User: The target is Sm protein F.

Target sequence: MSFVPVNPKPFLQELIGKPALVRLKWGQEYQGTLQSVDSYMNIQLLNAVEWVNGEKTGDLGEIFIRCNNVLWISEKVPEEPEKNE

Starting antibody Fv, numbered sequentially along each chain: VH: EVQLVESGGGLVQPDGSLRLSCAVSGYSVSSRFLWNWIRQTPGKGLEWVASVFNSKYEYYNPSVKGRITISRDGSKNTFYLQMNSLRAEDTAVYYCAKLYGFGAGARFDVWGQGTLVTVSS VL: DIQLTQSPSSLSASVGDRVTITCRASKSLSEDGHNYLNWYQQKPGRAPKLLIYAADVLESGVPSRFSGSGSGTDFTLTISSLQPEDFATYYCQQQFSEAWTFGQGTKVEIK

A model of the two together, with the target as the first chain:
């Protein structure tokens, strides 16, 4: 029998170099390029933009996120156009 | 917008075989999501069956392991469920579904309409 | 496998009522402040539709009358003011460990 592991590390390695979205357990979201995932599952994003409640709250550049703060991470796929795009 | 459409369901004899297809539109099936099959019966309700992530990672419910294979075909933007040695308990509506994200917030965010598989007894 | 048991199995309620559905897991679905529990709505002849993920996070486009709460082994879905379109079956689903499992469902009938 085989089971899907809870550990997301193999899936996160496939996201390195790709646009990513990260949501923290407190509701902040970060959009940037996933630069690295270390052995403790800490995450580095480049060109990171912070979003809170649907509003951009900052351009943060390079950031590091501790794994225990991450609610979810996903590949950023092309969005539908925003109202003013 | 992502859409998933199942096909290939129908009536099949016990111990027979059937291949289900899930056509993906709006995203490439090569996008970094888990692509899943979930089935539903009146007796057992909703049951996760199998998942695939890229061409390398395949996951199966122990109840179906050895009889079922999940695969994907990037050129057709489709993933499949090959079912062999079918039994009456495999009679169900089969949904394909996308798992969004990794971590505690992972969830099945997009589902197809379902396709009925009936194993005659 | 982690067993999820929902209560009640079915209920009848009037439009405007507050409805509460519980989901009890055979082991904790919580780790490091995260809750690995999702809620789905299913109408007859339709696929399930995601409502709530991570126990209490409302999926985009889902009406705010839906809310989720809980941790550990005990989780709750609440509909604050039941609407005619909420007539459906509701399922909890654990994302904590494979094989991922669903509750048996709670049928909500409007009377």
């Amino acid at each position: 029998m085989s089971f899907v592991p809870v550990n997301p590390k193999p899936f996160l390695q496939e996201l390195i170099g790709k646009p990513a979205l990260v949501r923290l357990k407190w509701g902040q979201e970060y959009q940037g390029t996933l630069q690295s995932v270390d052995s403790y599952m800490n995450i580095q994003l480049l060109n990171a933009v912070e979003w809170v409640n649907g509003e951009k709250t900052g351009d943060l550049g390079e950031i590091f996120i501790r794994c225990n703060n991450v609610l979810w991470i996903s590949e950023k796929v092309p969005e539908e156009p925003e109202k003013n795009e | 917008e992502v859409q998933l459409v199942e096909s290939g369901g129908g009536l099949v004899q016990p111990d027979g075989s059937l291949r289900l297809s899930c056509a993906v539109s709006g995203y490439s099936v090569s996008s970094r999501f888990l692509w899943n099959w979930i089935r539903q019966t009146p007796g057992k309700g909703l049951e996760w069956v199998a998942s695939v992530f890229n061409s390398k990672y395949e996951y199966y419910n122990p109840s179906v392991k050895g009889r079922i294979t999940i695969s994907r075909d990037g050129s057709k933007n489709t993933f499949y469920l090959q079912m062999n040695s079918l039994r009456a308990e495999d009679t169900a509506v089969y949904y394909c579904a996308k798992l969004y994200g990794f971590g505690a917030g992972a969830r099945f965010d997009v589902w197809g309409q379902g396709t009925l598989v009936t194993v005659s007894s | 496998d982690i067993q999820l048991t929902q209560s009640p199995s079915s209920l009848s309620a009037s439009v405007g009522d507050r409805v509460t559905i519980t989901c009890r897991a055979s082991k904790s679905l919580s780790e490091d402040g995260h809750n690995y529990l999702n809620w789905y709505q299913q109408k007859p002849g339709r696929a399930p539709k995601l409502l709530i993920y991570a126990a209490d996070v409302l999926e985009s486009g889902v009406p705010s009358r839906f809310s989720g709460s809980g941790s550990g082994t005990d989780f709750t879905l609440t509909i604050s003011s039941l609407q005619p379109e909420d007539f459906a079956t509701y399922y909890c689903q654990q994302q904590f460990s494979e094989a991922w499992t669903f509750g048996q469902g709670t049928k909500v009938e409007i009377k």

Expert: Every structure and binding outcome here is a prediction from a modelled interface, not a measurement.

User: Is light H34->R likely to gain or lose affinity?

Expert: Likely neither. In CDR-L1, H34 touches target K25 and L71 and hydrogen-bonds to the backbone of N68 and V70. Arginine bonds to C67 and V70 instead, but leaves L71 and brings positive charge near K25. Heavy G105 also loses its backbone bond to target L71, so the new bond may merely offset losses.

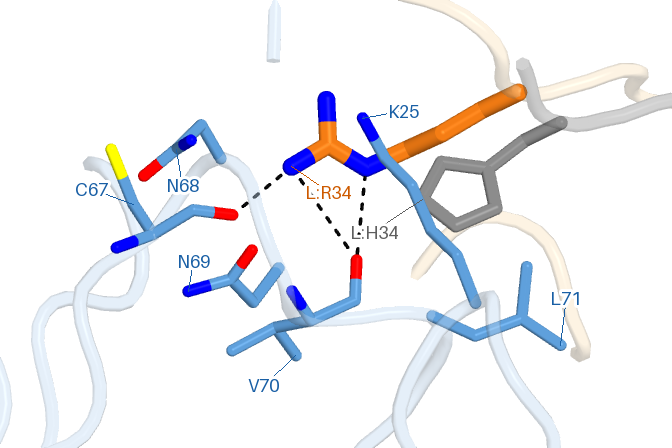
Light H34->R near target K25, V70 and L71, with the old side chain gray, the new one orange and the target blue. Dashes in these pictures mark polar contacts in a single prediction; only those that persist from model to model count as bonds in the text.

User: How does heavy L99->I affect complex formation?

Expert: It is predicted to make little difference. Neither side chain at this CDR-H3 position keeps contact with the target, and only minor contacts shift elsewhere.

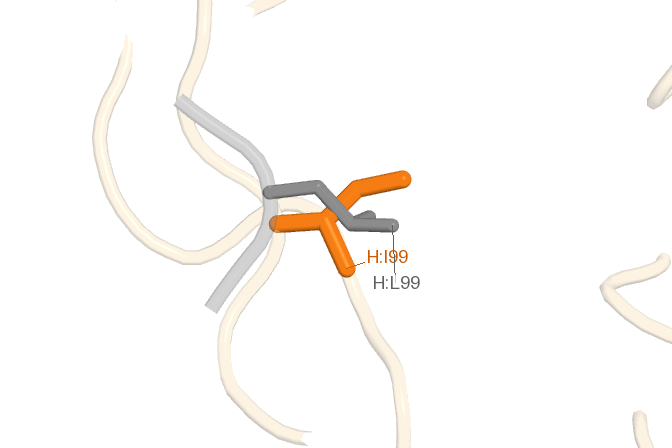
Heavy L99->I, with no target residue close enough to draw.

User: Would heavy Y100->F improve on the best design so far?

Expert: Yes, it is a predicted improvement, and it carries forward. Both rings lie against target W72 and S74, so the contacts don't explain the gain. Possibly the tyrosine hydroxyl costs something to shield from water without earning a hydrogen bond.

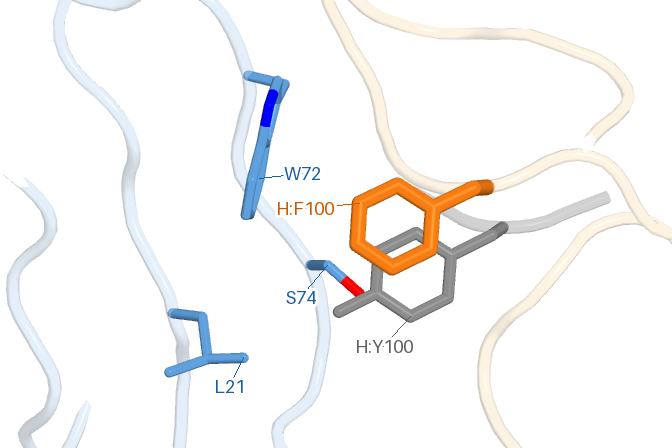
Heavy Y100->F beside target L21, W72 and S74.

User: What is likely to happen to affinity with heavy R32->K?

Expert: It probably holds. In CDR-H1, arginine forms a salt bridge with target E75, while lysine forms one with E14. Both keep the backbone hydrogen bond to E75 and touch L15. This looks like an even trade, and arginine stays.

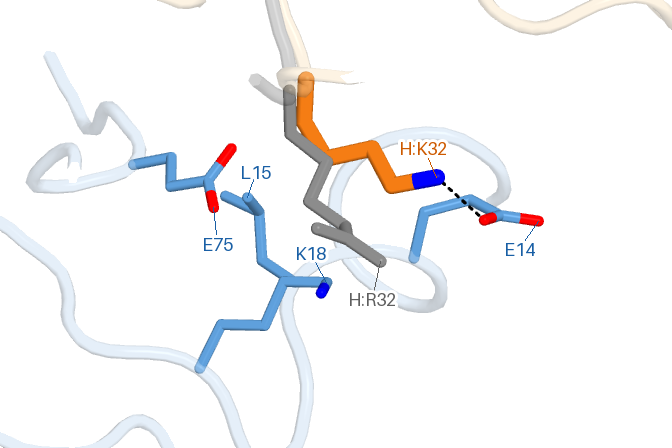
Heavy R32->K among target E14, L15, K18 and E75.

User: What is the outlook for the complex with heavy G101->Y / light F96->V?

Expert: Its formation is predicted to be strongly disfavoured. Heavy G101 only grazes target I73 and S74, and light F96 only grazes V6. The mutant has no reliable pose, so its contacts are unknown. Tyrosine may crowd CDR-H3, but either mutation could be responsible.

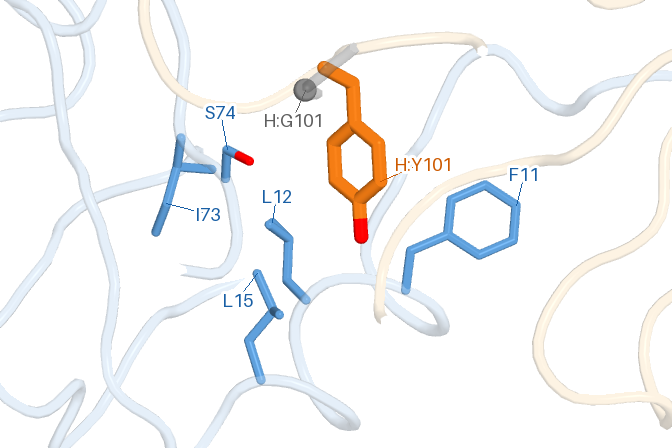
Heavy G101->Y, overlaid on the earlier pose, near target F11, L15, I73 and S74.

User: Would heavy G101->D alone be a step up?

Expert: No, it is a large predicted setback, again without a dependable binding mode. Since aspartate suffices and the tyrosine mutant also fares badly, this spot beside target I73 and S74 may lack room for a side chain or need glycine's backbone freedom.

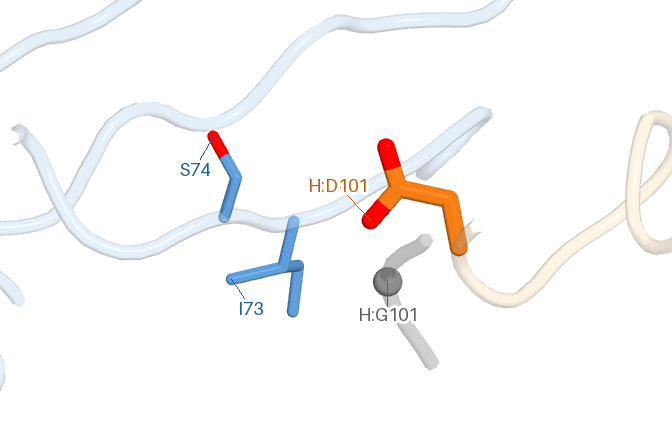
Heavy G101->D next to target I73 and S74.

User: Does heavy S28->L stand to gain or lose affinity?

Expert: Probably neither. Serine and leucine both lack lasting target contact at this CDR-H1 position, so the added hydrophobic surface seems to go unused.

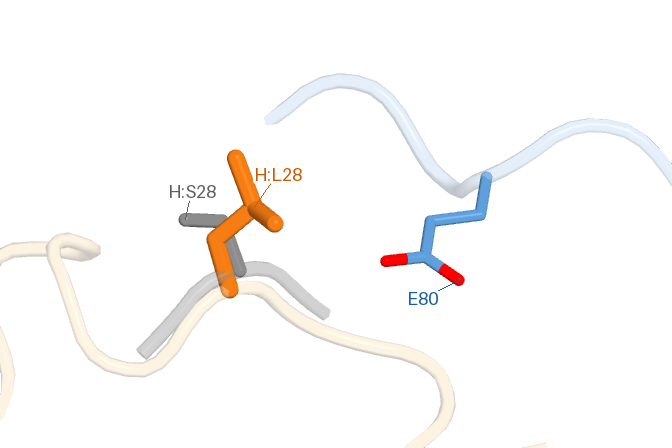
Heavy S28->L near target E80.

User: How should heavy F100->G affect complex formation?

Expert: It is predicted to hinder it severely, and the mutant cannot be placed with confidence. Glycine removes the ring lying against target W72 and S74 and may loosen CDR-H3. With tyrosine tolerated and phenylalanine preferred, the ring appears to be what matters.

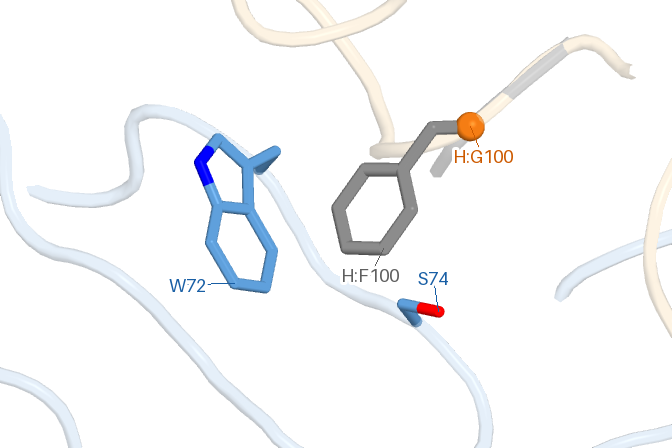
Heavy F100->G, overlaid on the earlier pose, beside target W72 and S74.

User: Would heavy K56->R / heavy G105->K beat the best design so far?

Expert: No, it is predicted to be far worse, with no trustworthy pose. Heavy K56 in CDR-H2 only brushes target E14, whereas heavy G105 makes a backbone hydrogen bond with target L71. Disturbing that close approach is the likelier cause, though the mutations aren't separated.

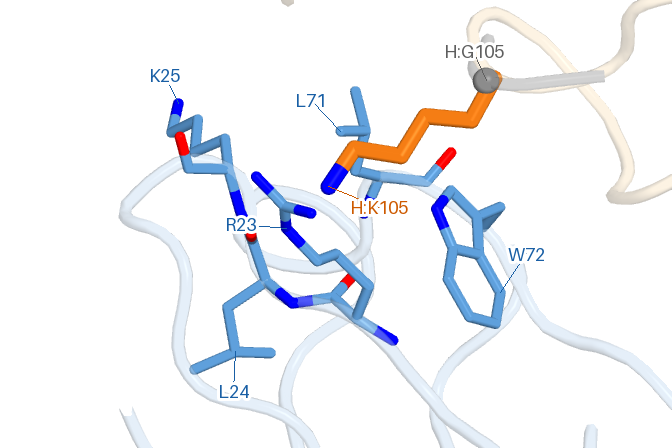
Heavy G105->K, overlaid on the earlier pose, near target R23, K25, L71 and W72.

User: Is affinity likely to rise or fall with heavy E58->N / heavy G105->I?

Expert: It is likely to fall sharply, and the pose is again uncertain. Heavy E58 has no regular target contact, so suspicion returns to G105. Both a charged and a hydrophobic replacement fare badly, suggesting that pairing with target L71 needs glycine, although neither is tested alone.

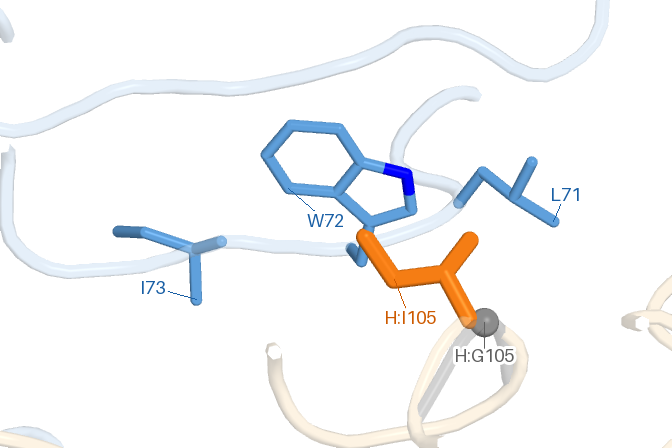
Heavy G105->I, overlaid on the earlier pose, near target L71, W72 and I73.

User: What does heavy Y27->R / light F96->L do to complex formation?

Expert: It is predicted to disfavour it. Heavy R27 still touches target V77, as tyrosine does, and light L96 reaches target F3, where phenylalanine only grazes V6. Losing either aromatic ring could matter, but the contacts give no clear reason.

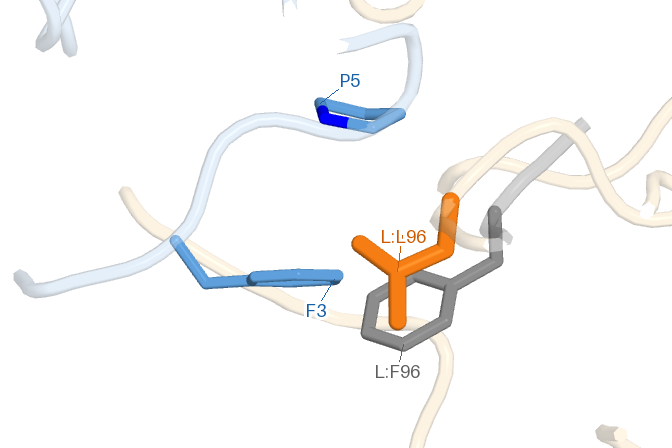
Light F96->L near target F3 and P5.

User: Would switching to heavy G103->F be an improvement?

Expert: Yes, by prediction, and it becomes the best design so far. This CDR-H3 glycine has only glancing contact with target M41 and L71. Phenylalanine nestles among P8, L12, M41, C67, V70 and I73, apparently filling a hydrophobic pocket that glycine leaves open.

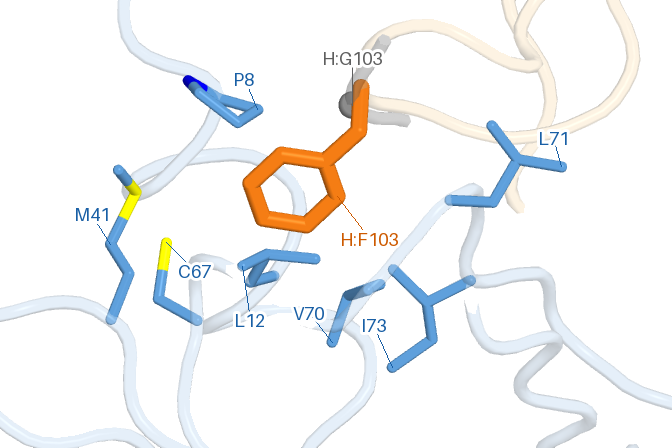
Heavy G103->F among target P8, L12, M41, C67, V70 and I73.

User: Is heavy G26->V likely to change affinity?

Expert: Affinity probably stays about the same. This CDR-H1 glycine only skims target E79, and valine finds no steady partner, so the position seems peripheral.

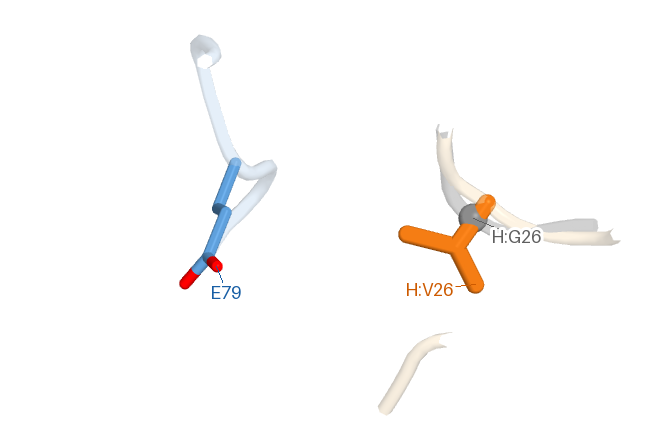
Heavy G26->V near target E79.

User: How does complex formation respond to light E31->Y / light H34->F?

Expert: It is predicted to be favoured, and both CDR-L1 mutations carry forward. Light E31 has no persistent contact, while tyrosine rests against target V4 and P5. Light F34 gives up histidine's hydrogen bonds but lies across target K25, N68, N69, V70 and L71. A few contacts shift elsewhere, with light F96 replacing light E98 against target F3. Broader packing plausibly explains the gain, but neither mutation can take the credit alone.

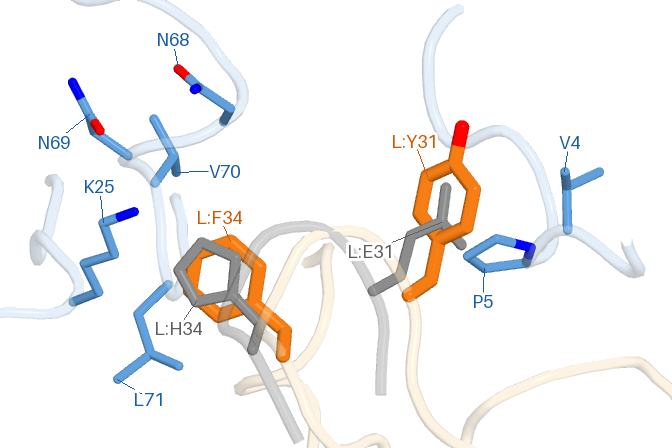
Light E31->Y / light H34->F beside target V4, P5, K25, N68, N69, V70 and L71.

User: Would heavy R32->K improve on this design?

Expert: No, it is predicted to be a lateral change. The salt bridge again moves from target E75 to E14, while the backbone bond to E75 and contacts with L15 and K18 persist.

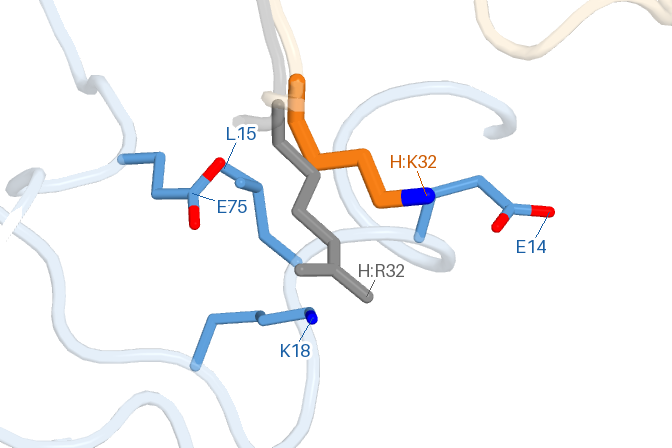
Heavy R32->K near target E14, L15, K18 and E75.

User: Is heavy R32->K / light Q95->I likely to gain or lose affinity?

Expert: Likely neither, so both are left out. Lysine makes the same exchange of salt bridges, and neither glutamine nor isoleucine at light 95, in CDR-L3, stays in touch with the target.

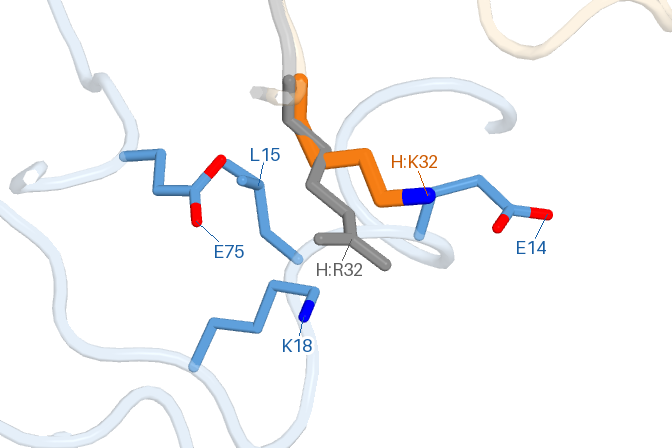
Heavy R32->K beside target E14, L15, K18 and E75.

User: Which design is best overall?

Expert: The one with heavy Y100->F / heavy G103->F / light E31->Y / light H34->F. It is predicted to bind far better than the start, with a confidently modelled interface.

Final sequence: VH: EVQLVESGGGLVQPDGSLRLSCAVSGYSVSSRFLWNWIRQTPGKGLEWVASVFNSKYEYYNPSVKGRITISRDGSKNTFYLQMNSLRAEDTAVYYCAKLFGFFAGARFDVWGQGTLVTVSS VL: DIQLTQSPSSLSASVGDRVTITCRASKSLSYDGFNYLNWYQQKPGRAPKLLIYAADVLESGVPSRFSGSGSGTDFTLTISSLQPEDFATYYCQQQFSEAWTFGQGTKVEIK

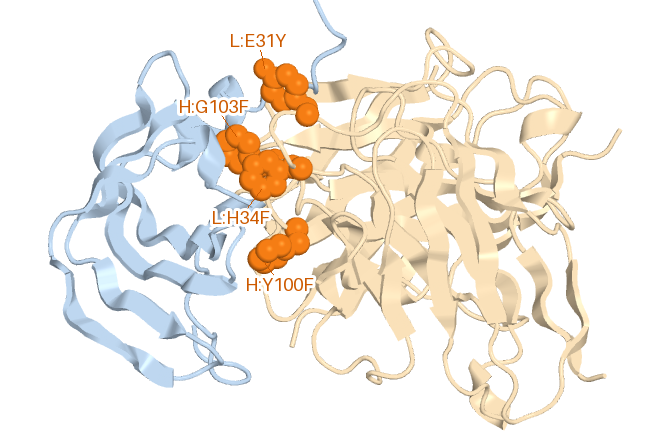
The final complex, with the target pale blue, the binder pale orange and the side chains that differ from the start as orange spheres.

User: What does this target want from a binder?

Expert: The predictions favour a CDR-H3 whose backbone pairs with the target's strand, through heavy F102 to I73 and heavy A104 and G105 to L71. They favour phenylalanine at heavy 100, against target W72, and at heavy 103, in the pocket around target L12, M41 and V70. Heavy F53, Y57, Y59 and F102 surround target F11, while heavy 32 takes either arginine or lysine to pair with a nearby glutamate.

On the light chain, Y31 and F34 are favoured together, covering target V4 and P5 and the stretch from N68 to L71, while Y53 hydrogen-bonds to target W72.

The predictions argue against replacing heavy G101 and probably G105, removing the ring at heavy 100, or losing the rings at heavy 27 and light 96 together. The changes tried at heavy 26, 28 and 99 and light 95, which have little or no target contact, bring no predicted benefit.